The target was a 4-oxalocrotonate tautomerase-like domain-containing protein from Pseudomonadota.

Target sequence: MPIIRITVPEGTELSKKDIIRTEIKSAVLRTLAPKETKYDYVSVSEAHGVIGDGLPVVDVDLRPGREAERKKALVDAIARILFDALNVDSKDIYVLFRENVAENHYTGGSPLPEWKPASHLDSSDQ

Starting minibinder sequence: SSEEEEAEARREARENIRELEQNGWEEEFQAFLEAYLERNGVDYATDAEFNEIFEEWMEARAAQ

Computed backbone of the complex, before any changes:
Amino acid sequence: MPIIRITVPEGTELSKKDIIRTEIKSAVLRTLAPKETKYDYVSVSEAHGVIGDGLPVVDVDLRPGREAERKKALVDAIARILFDALNVDSKDIYVLFRENVAENHYTGGSPLPEWKPASHLDSSDQ
Amino acid sequence: SSEEEEAEARREARENIRELEQNGWEEEFQAFLEAYLERNGVDYATDAEFNEIFEEWMEARAAQ
Repeated sequence: MPIIRITVPEGTELSKKDIIRTEIKSAVLRTLAPKETKYDYVSVSEAHGVIGDGLPVVDVDLRPGREAERKKALVDAIARILFDALNVDSKDIYVLFRENVAENHYTGGSPLPEWKPASHLDSSDQ
Repeated sequence: SSEEEEAEARREARENIRELEQNGWEEEFQAFLEAYLERNGVDYATDAEFNEIFEEWMEARAAQ
């Protein structure tokens, strides 16, 4: 169950924050392939001031095991979404993946199982 | 243009996500999405593919 936190500049319109939340939710489902029931994996918050060379900043907390290709696909999706919503160049977007072992994630009072990719079934690979 | 097509796909994906949330269908659709990706031998989908998978799922749902 990945948790995505997007920090945007103070004063970002509510309609833009909703677009960001909803589109990043779709990107998470189609790239990171979460396997557990989730109501909302994505939150958008405003920050007062400047962080490093500016906002936005994206934090991704997840279990280990997602392939680099999945993470890259998510990073590229986030960059497109934030460019369209906030007019931010991809060079100015910071995305941090923080992997933590499955047993350190709890939902409903129980730890999560390990995340594993679906097996490739050969219809186009071979 | 391909930028316009991609932007339209993202807008459609927003609407599909809102529909999943409004009806409480996230778990059921996620299981279908994972089965689709496994069956087709891919690790992830584009926005356009996500929308196609959503439409296929809606059709399968309506046929039940």

All structures and effects on binding described here were computed rather than measured.

## Round 1: E26L

The modeled complex suggested that E26L left binding about the same, and the starting design remained the reference. In the binder's second helix, Glu26 had no consistent partner. Leucine rested against target Lys25, but that contact brought no evident benefit.

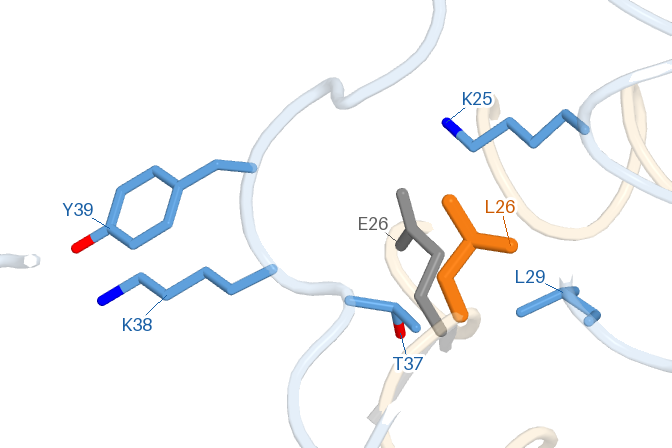
E26L near target Lys25, Leu29 and Thr37, with the old side chain gray, the new one orange and target residues blue. Throughout, dashed lines are the polar contacts of just the one model drawn; a bond that most other predictions lack is treated as absent in the text.

## Round 2: Q30F/E38W/V42Y

Q30F/E38W/V42Y seemed to hurt predicted binding badly and was dropped. In the second helix, binder Gln30 had lain against target Leu29 and Pro34, and Glu38 against target Ala118 and Ser119; the binder's loop residue Val42 had no regular contact. With aromatics at all three positions, the binder could not be placed reliably. Bulk may have been the problem, but no single change could be blamed.

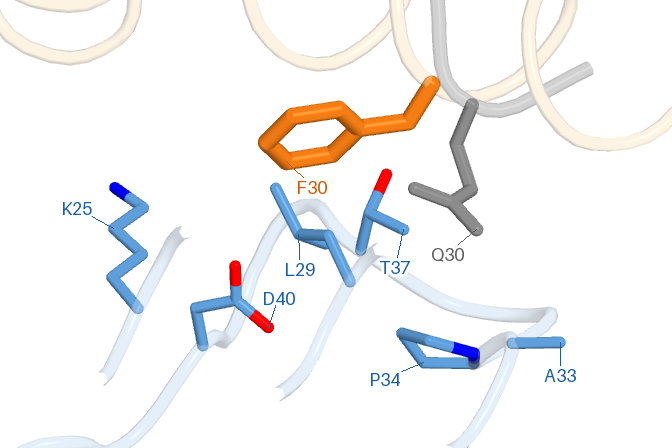
Q30F beside target Leu29, Pro34 and Thr37.

## Round 3: A13L

For A13L, the model expected binding to hold, and the reference stood. Alanine and leucine alike only grazed target Ser26 from the first helix. Elsewhere, binder Glu26 reached target Thr37 and binder Asp47 paired with target Arg80, while binder Glu38 left target Ala118, with no apparent net effect.

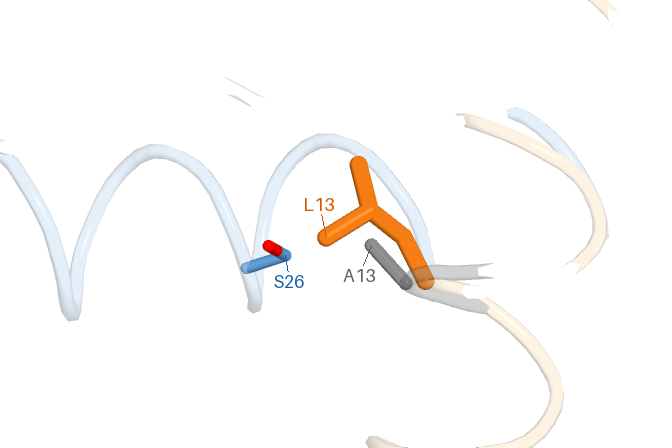
A13L opposite target Ser26.

## Round 4: L33I

Introduced into the reference, L33I preserved predicted binding and was not adopted. Leu33, in the second helix, had only brushed target Leu29 and Arg30. Isoleucine sat more firmly against Arg30, but the swap between similar hydrophobic side chains apparently mattered little.

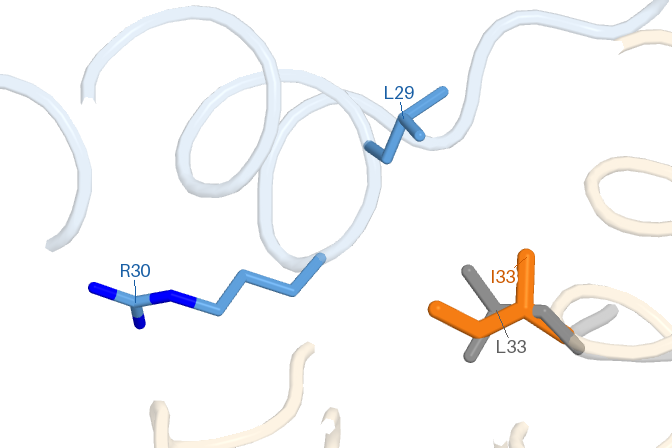
L33I next to target Leu29 and Arg30.

## Round 5: F50Y

My read of the prediction for F50Y was a probable large loss in affinity, and the change was discarded. Phe50, in the third helix, had packed against target Leu29 and Arg30, whereas the tyrosine variant had no dependable bound structure. The added hydroxyl may have been too bulky or too polar for that spot.

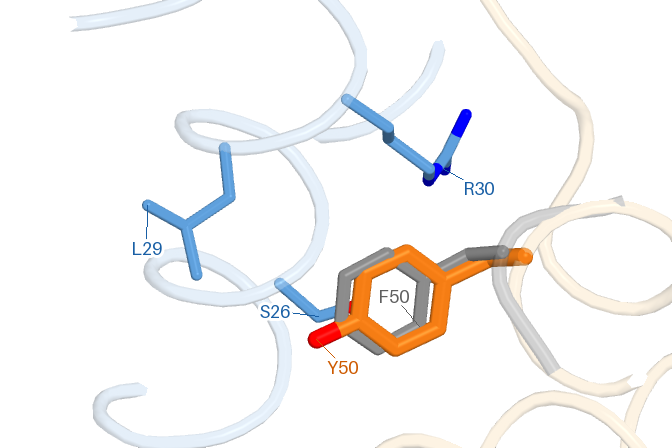
F50Y with target Ser26, Leu29 and Arg30.

## Round 6: A45E

In silico, A45E lowered affinity, so it was not kept. The backbone of Ala45, in the binder's loop, had hydrogen-bonded to both the backbone and side chain of target Arg30. Glutamate might have paired with that arginine, yet it hardly reached it, and those bonds disappeared.

Binder Tyr44 shifted from target Thr31 to Arg30, and binder Asp43 lost its backbone bond to target Arg70. Disturbing the loop probably cost more than the new contacts returned.

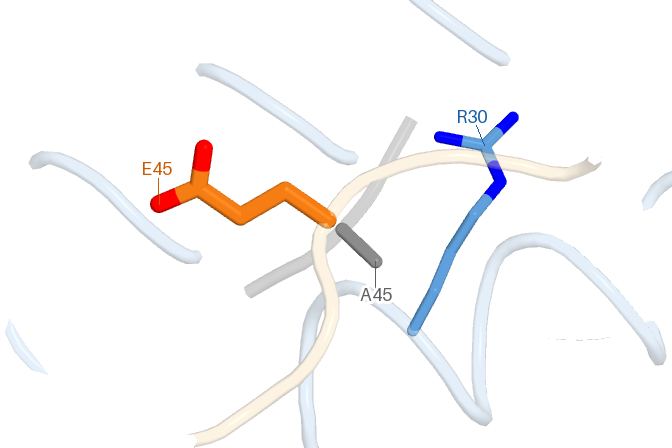
A45E beside target Arg30.

## Round 7: E21S

The modeling suggested that E21S greatly loosened binding, and the reference was retained. Glu21, in the first helix, had formed salt bridges with target Arg21 and Lys25. Serine is short and uncharged, and the variant found no convincing position on the target, which suggested that this charge pairing helped locate the helix.

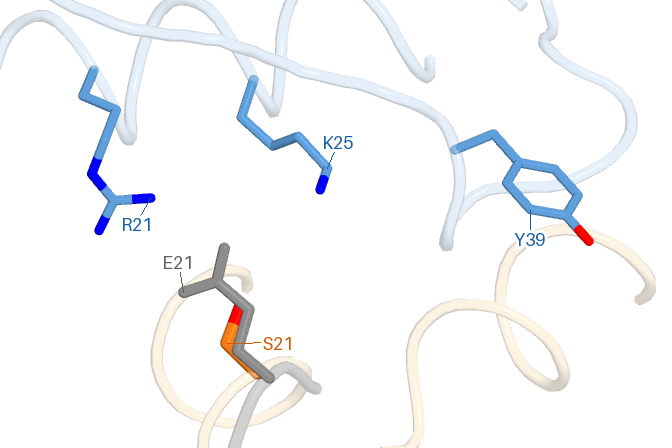
E21S facing target Arg21 and Lys25.

## Round 8: R10L

R10L seemed not to matter for predicted binding and was not carried forward. Arg10, in the first helix, had made salt bridges with target Glu23 and Asp84, but also lay against the like-charged target Arg80. Leucine packed against target Glu23 and Ile81, while binder Phe50 picked up target Ser26. Hydrophobic contact and relief from repulsion may have offset the lost bridges.

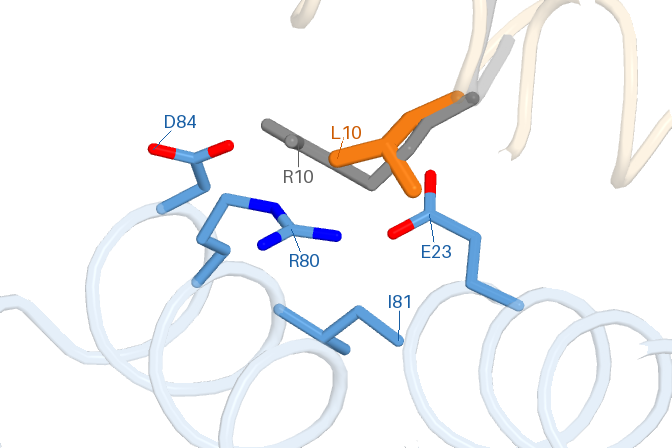
R10L among target Glu23, Arg80, Ile81 and Asp84.

## Round 9: E6Q/R10T/T46Y

For E6Q/R10T/T46Y, the model expected binding to fall steeply, and the set was rejected. Binder Glu6, in the first helix, had only skimmed target Arg80, as the binder's loop residue Thr46 had target Arg30. No trustworthy complex emerged. Threonine at position 10 offered neither arginine's charge nor leucine's hydrophobic reach, but either accompanying change could also have been responsible.

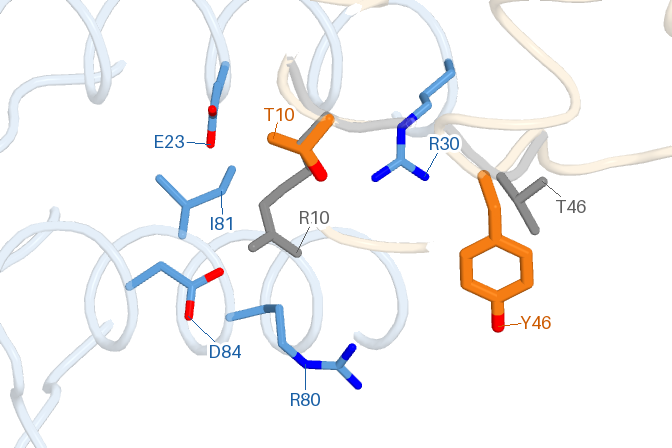
R10T and T46Y near target Glu23, Arg30 and Asp84, with the variant laid onto the earlier design's pose.

## Round 10: E21M

Built into the reference, E21M loosened predicted binding and was set aside. Methionine made only glancing contact with target Arg21, Lys25 and Asp40, and binder Ile17 gained contact with target Leu29. The decline was milder than with serine, so length may have helped, but it did not appear to replace glutamate's salt bridges.

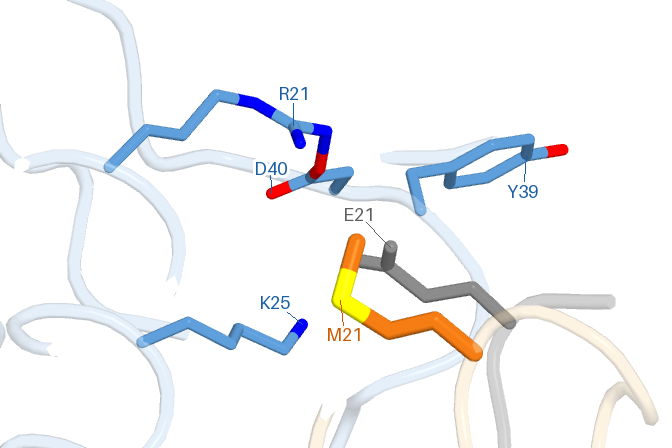
E21M near target Arg21, Lys25 and Asp40.

## Round 11: A45T

I read the prediction for A45T as a probable gain in affinity, and this variant became the reference. Unlike glutamate, threonine preserved the loop's backbone hydrogen bonds to target Arg30. Binder Asp47, already salt-bridged to that arginine, now packed against it too. The small, branched side chain may have steadied the loop in a suitable shape.

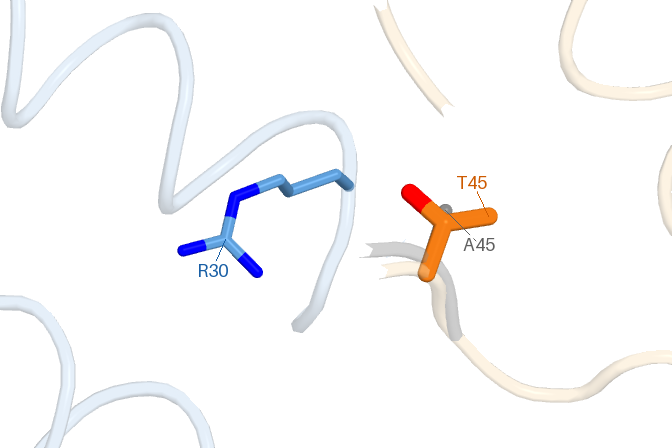
A45T alongside target Arg30.

## Round 12: I17M

In silico, I17M raised affinity, and it joined A45T in the reference. From the first helix, methionine touched the same target residues as isoleucine: Thr22, Lys25 and Ser26. Binder Glu21 now also packed against target Lys25, and binder Phe29 against target Leu29, although binder Gln30 lost target Pro34 and binder Asp47 lost its extra packing. The flexible, unbranched side chain perhaps let the helices settle more closely.

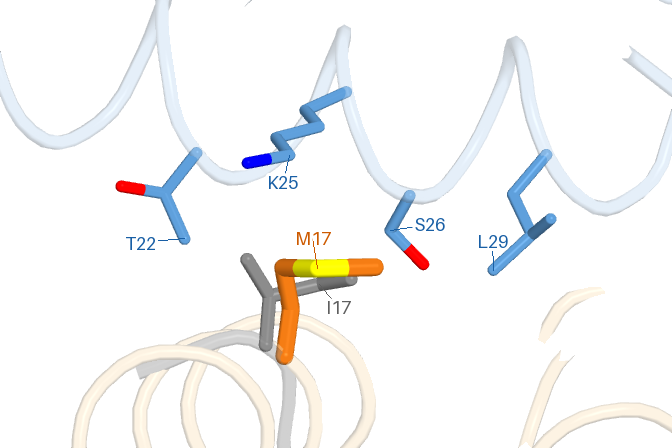
I17M against target Thr22, Lys25 and Ser26.

## Round 13: A7R

The modeled complex suggested that A7R did not appreciably change binding, so the reference stayed. Ala7, early in the first helix, had no lasting contact, whereas arginine reached target Asp84 and formed a salt bridge. An exposed ion pair competes with water, which may explain why it added so little.

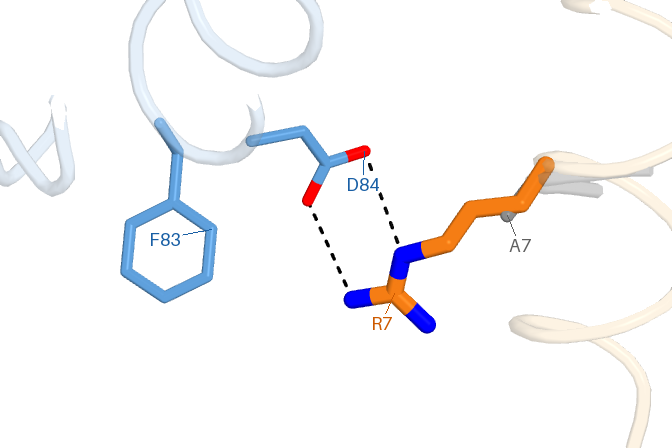
A7R near target Phe83 and Asp84.

## Round 14: M17I/E21V/D47E

M17I/E21V/D47E seemed to damage predicted binding severely and went no further. It reversed the gain at binder position 17, removed the charge facing target Arg21 and Lys25, and lengthened the third-helix acid that paired with target Arg30. The model could not settle on a complex. Earlier rounds made the loss of binder Glu21 a likely contributor, though this round did not isolate it.

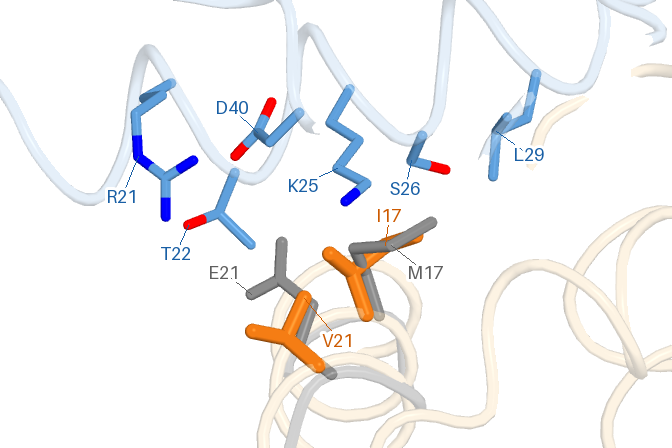
M17I and E21V opposite target Arg21, Thr22, Lys25 and Ser26.

## Round 15: A13M

For A13M, the model expected a sharp fall in binding, and alanine was kept. Binder Ala13 had made only slight contact with target Ser26, yet methionine left the binder without a credible placement. Leucine had been tolerated here in the starting design, so size alone was a poor explanation, and the contacts offered no better one.

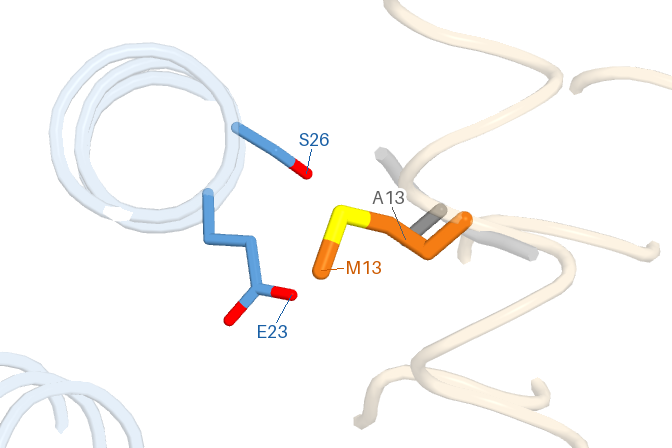
A13M near target Glu23 and Ser26.

## Round 16: E26L/D43L/F50V

Engineered into the reference, E26L/D43L/F50V tightened predicted binding, and all three changes were carried forward. Binder Glu26, which by then formed a salt bridge with target Lys25, gave way to a leucine lying against target Leu29 and Thr37.

In the binder's loop, Asp43 had paired with target Arg70 but sat near the like-charged target Glu67. Leucine kept the backbone hydrogen bond to Arg70 and packed against target Glu67, Arg70 and Asp122. Binder Val50 retained contact with target Arg30 while giving up Leu29, and binder Asp47 again packed against Arg30.

Less charge repulsion and more hydrophobic contact were plausible reasons, but credit belonged to the set. E26L alone had been neutral in the starting design, and the other two were never tried separately.

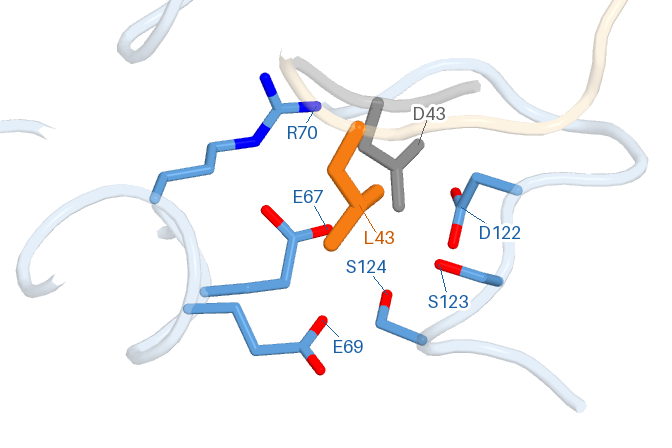
D43L among target Glu67, Arg70 and Asp122.

## Round 17: R10I/A13L/R14I

My read of the prediction for R10I/A13L/R14I was a probable heavy loss in affinity, and the reference was left intact. The first helix gave up the salt bridges from Arg10 to target Glu23 and Asp84, and from Arg14 to target Glu23.

The binder shifted: its Ile10 met target Thr22, Glu23 and Ser26, its Leu13 met Ser26 and Arg30, and its Ile14 met Lys25 and Ser26. Binder Glu21 lost target Lys25, and binder Leu26 lost target Leu29. Since R10L and A13L had each been tolerated earlier, losing both arginines may have let the helix slip, though R14I was never tried alone.

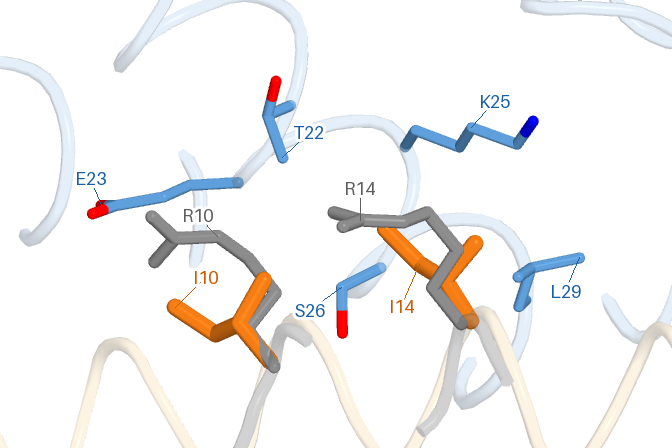
R10I and R14I near target Thr22, Glu23, Lys25 and Ser26, with the old binder laid onto the new pose.

## What the predictions favored

The best design came from round 16 and carried I17M/E26L/D43L/A45T/F50V. It was predicted to bind far better than the start, with a confidently modeled interface.

Final sequence: SSEEEEAEARREARENMRELEQNGWLEEFQAFLEAYLERNGVLYTTDAEVNEIFEEWMEARAAQ

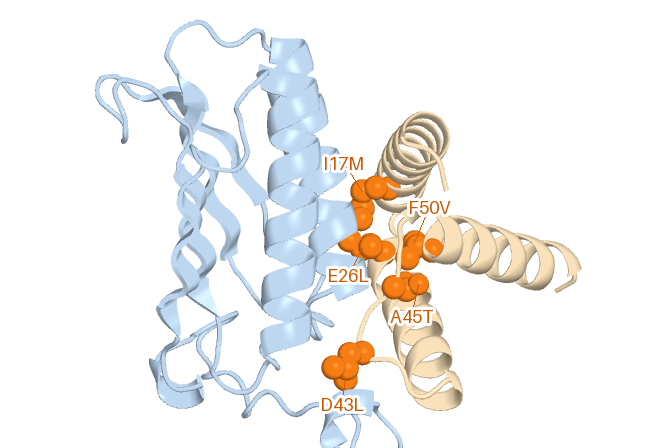
The final complex, with the target pale blue, the binder pale orange and side chains that differ from the start as orange spheres.

On the binder's first helix, the predictions favored complementary charges around a flexible hydrophobic residue. Glu21, facing target Arg21 and Lys25, had the clearest support, and methionine beat isoleucine at position 17. Binder Arg14 paired with target Glu23, and binder Arg18 with target Asp18, though neither was tested alone. Position 10 accepted arginine or leucine.

Around target Arg30, they favored a small residue at binder position 45, preferably threonine, that preserved the backbone hydrogen bonds, with Asp47 supplying a salt bridge. Binder Leu26, Phe29 and Leu33 covered target Leu29, and binder Tyr44 lay against target Thr31, Glu69 and Ala73. Leucines at binder positions 26 and 43 with valine at 50 were favored as a group.

The predictions argued against neutralizing binder Glu21, against glutamate at 45, tyrosine at 50 or methionine at 13, and against the combinations that added several aromatics or removed both Arg10 and Arg14. An extra salt bridge or light contact alone did little for modeled binding.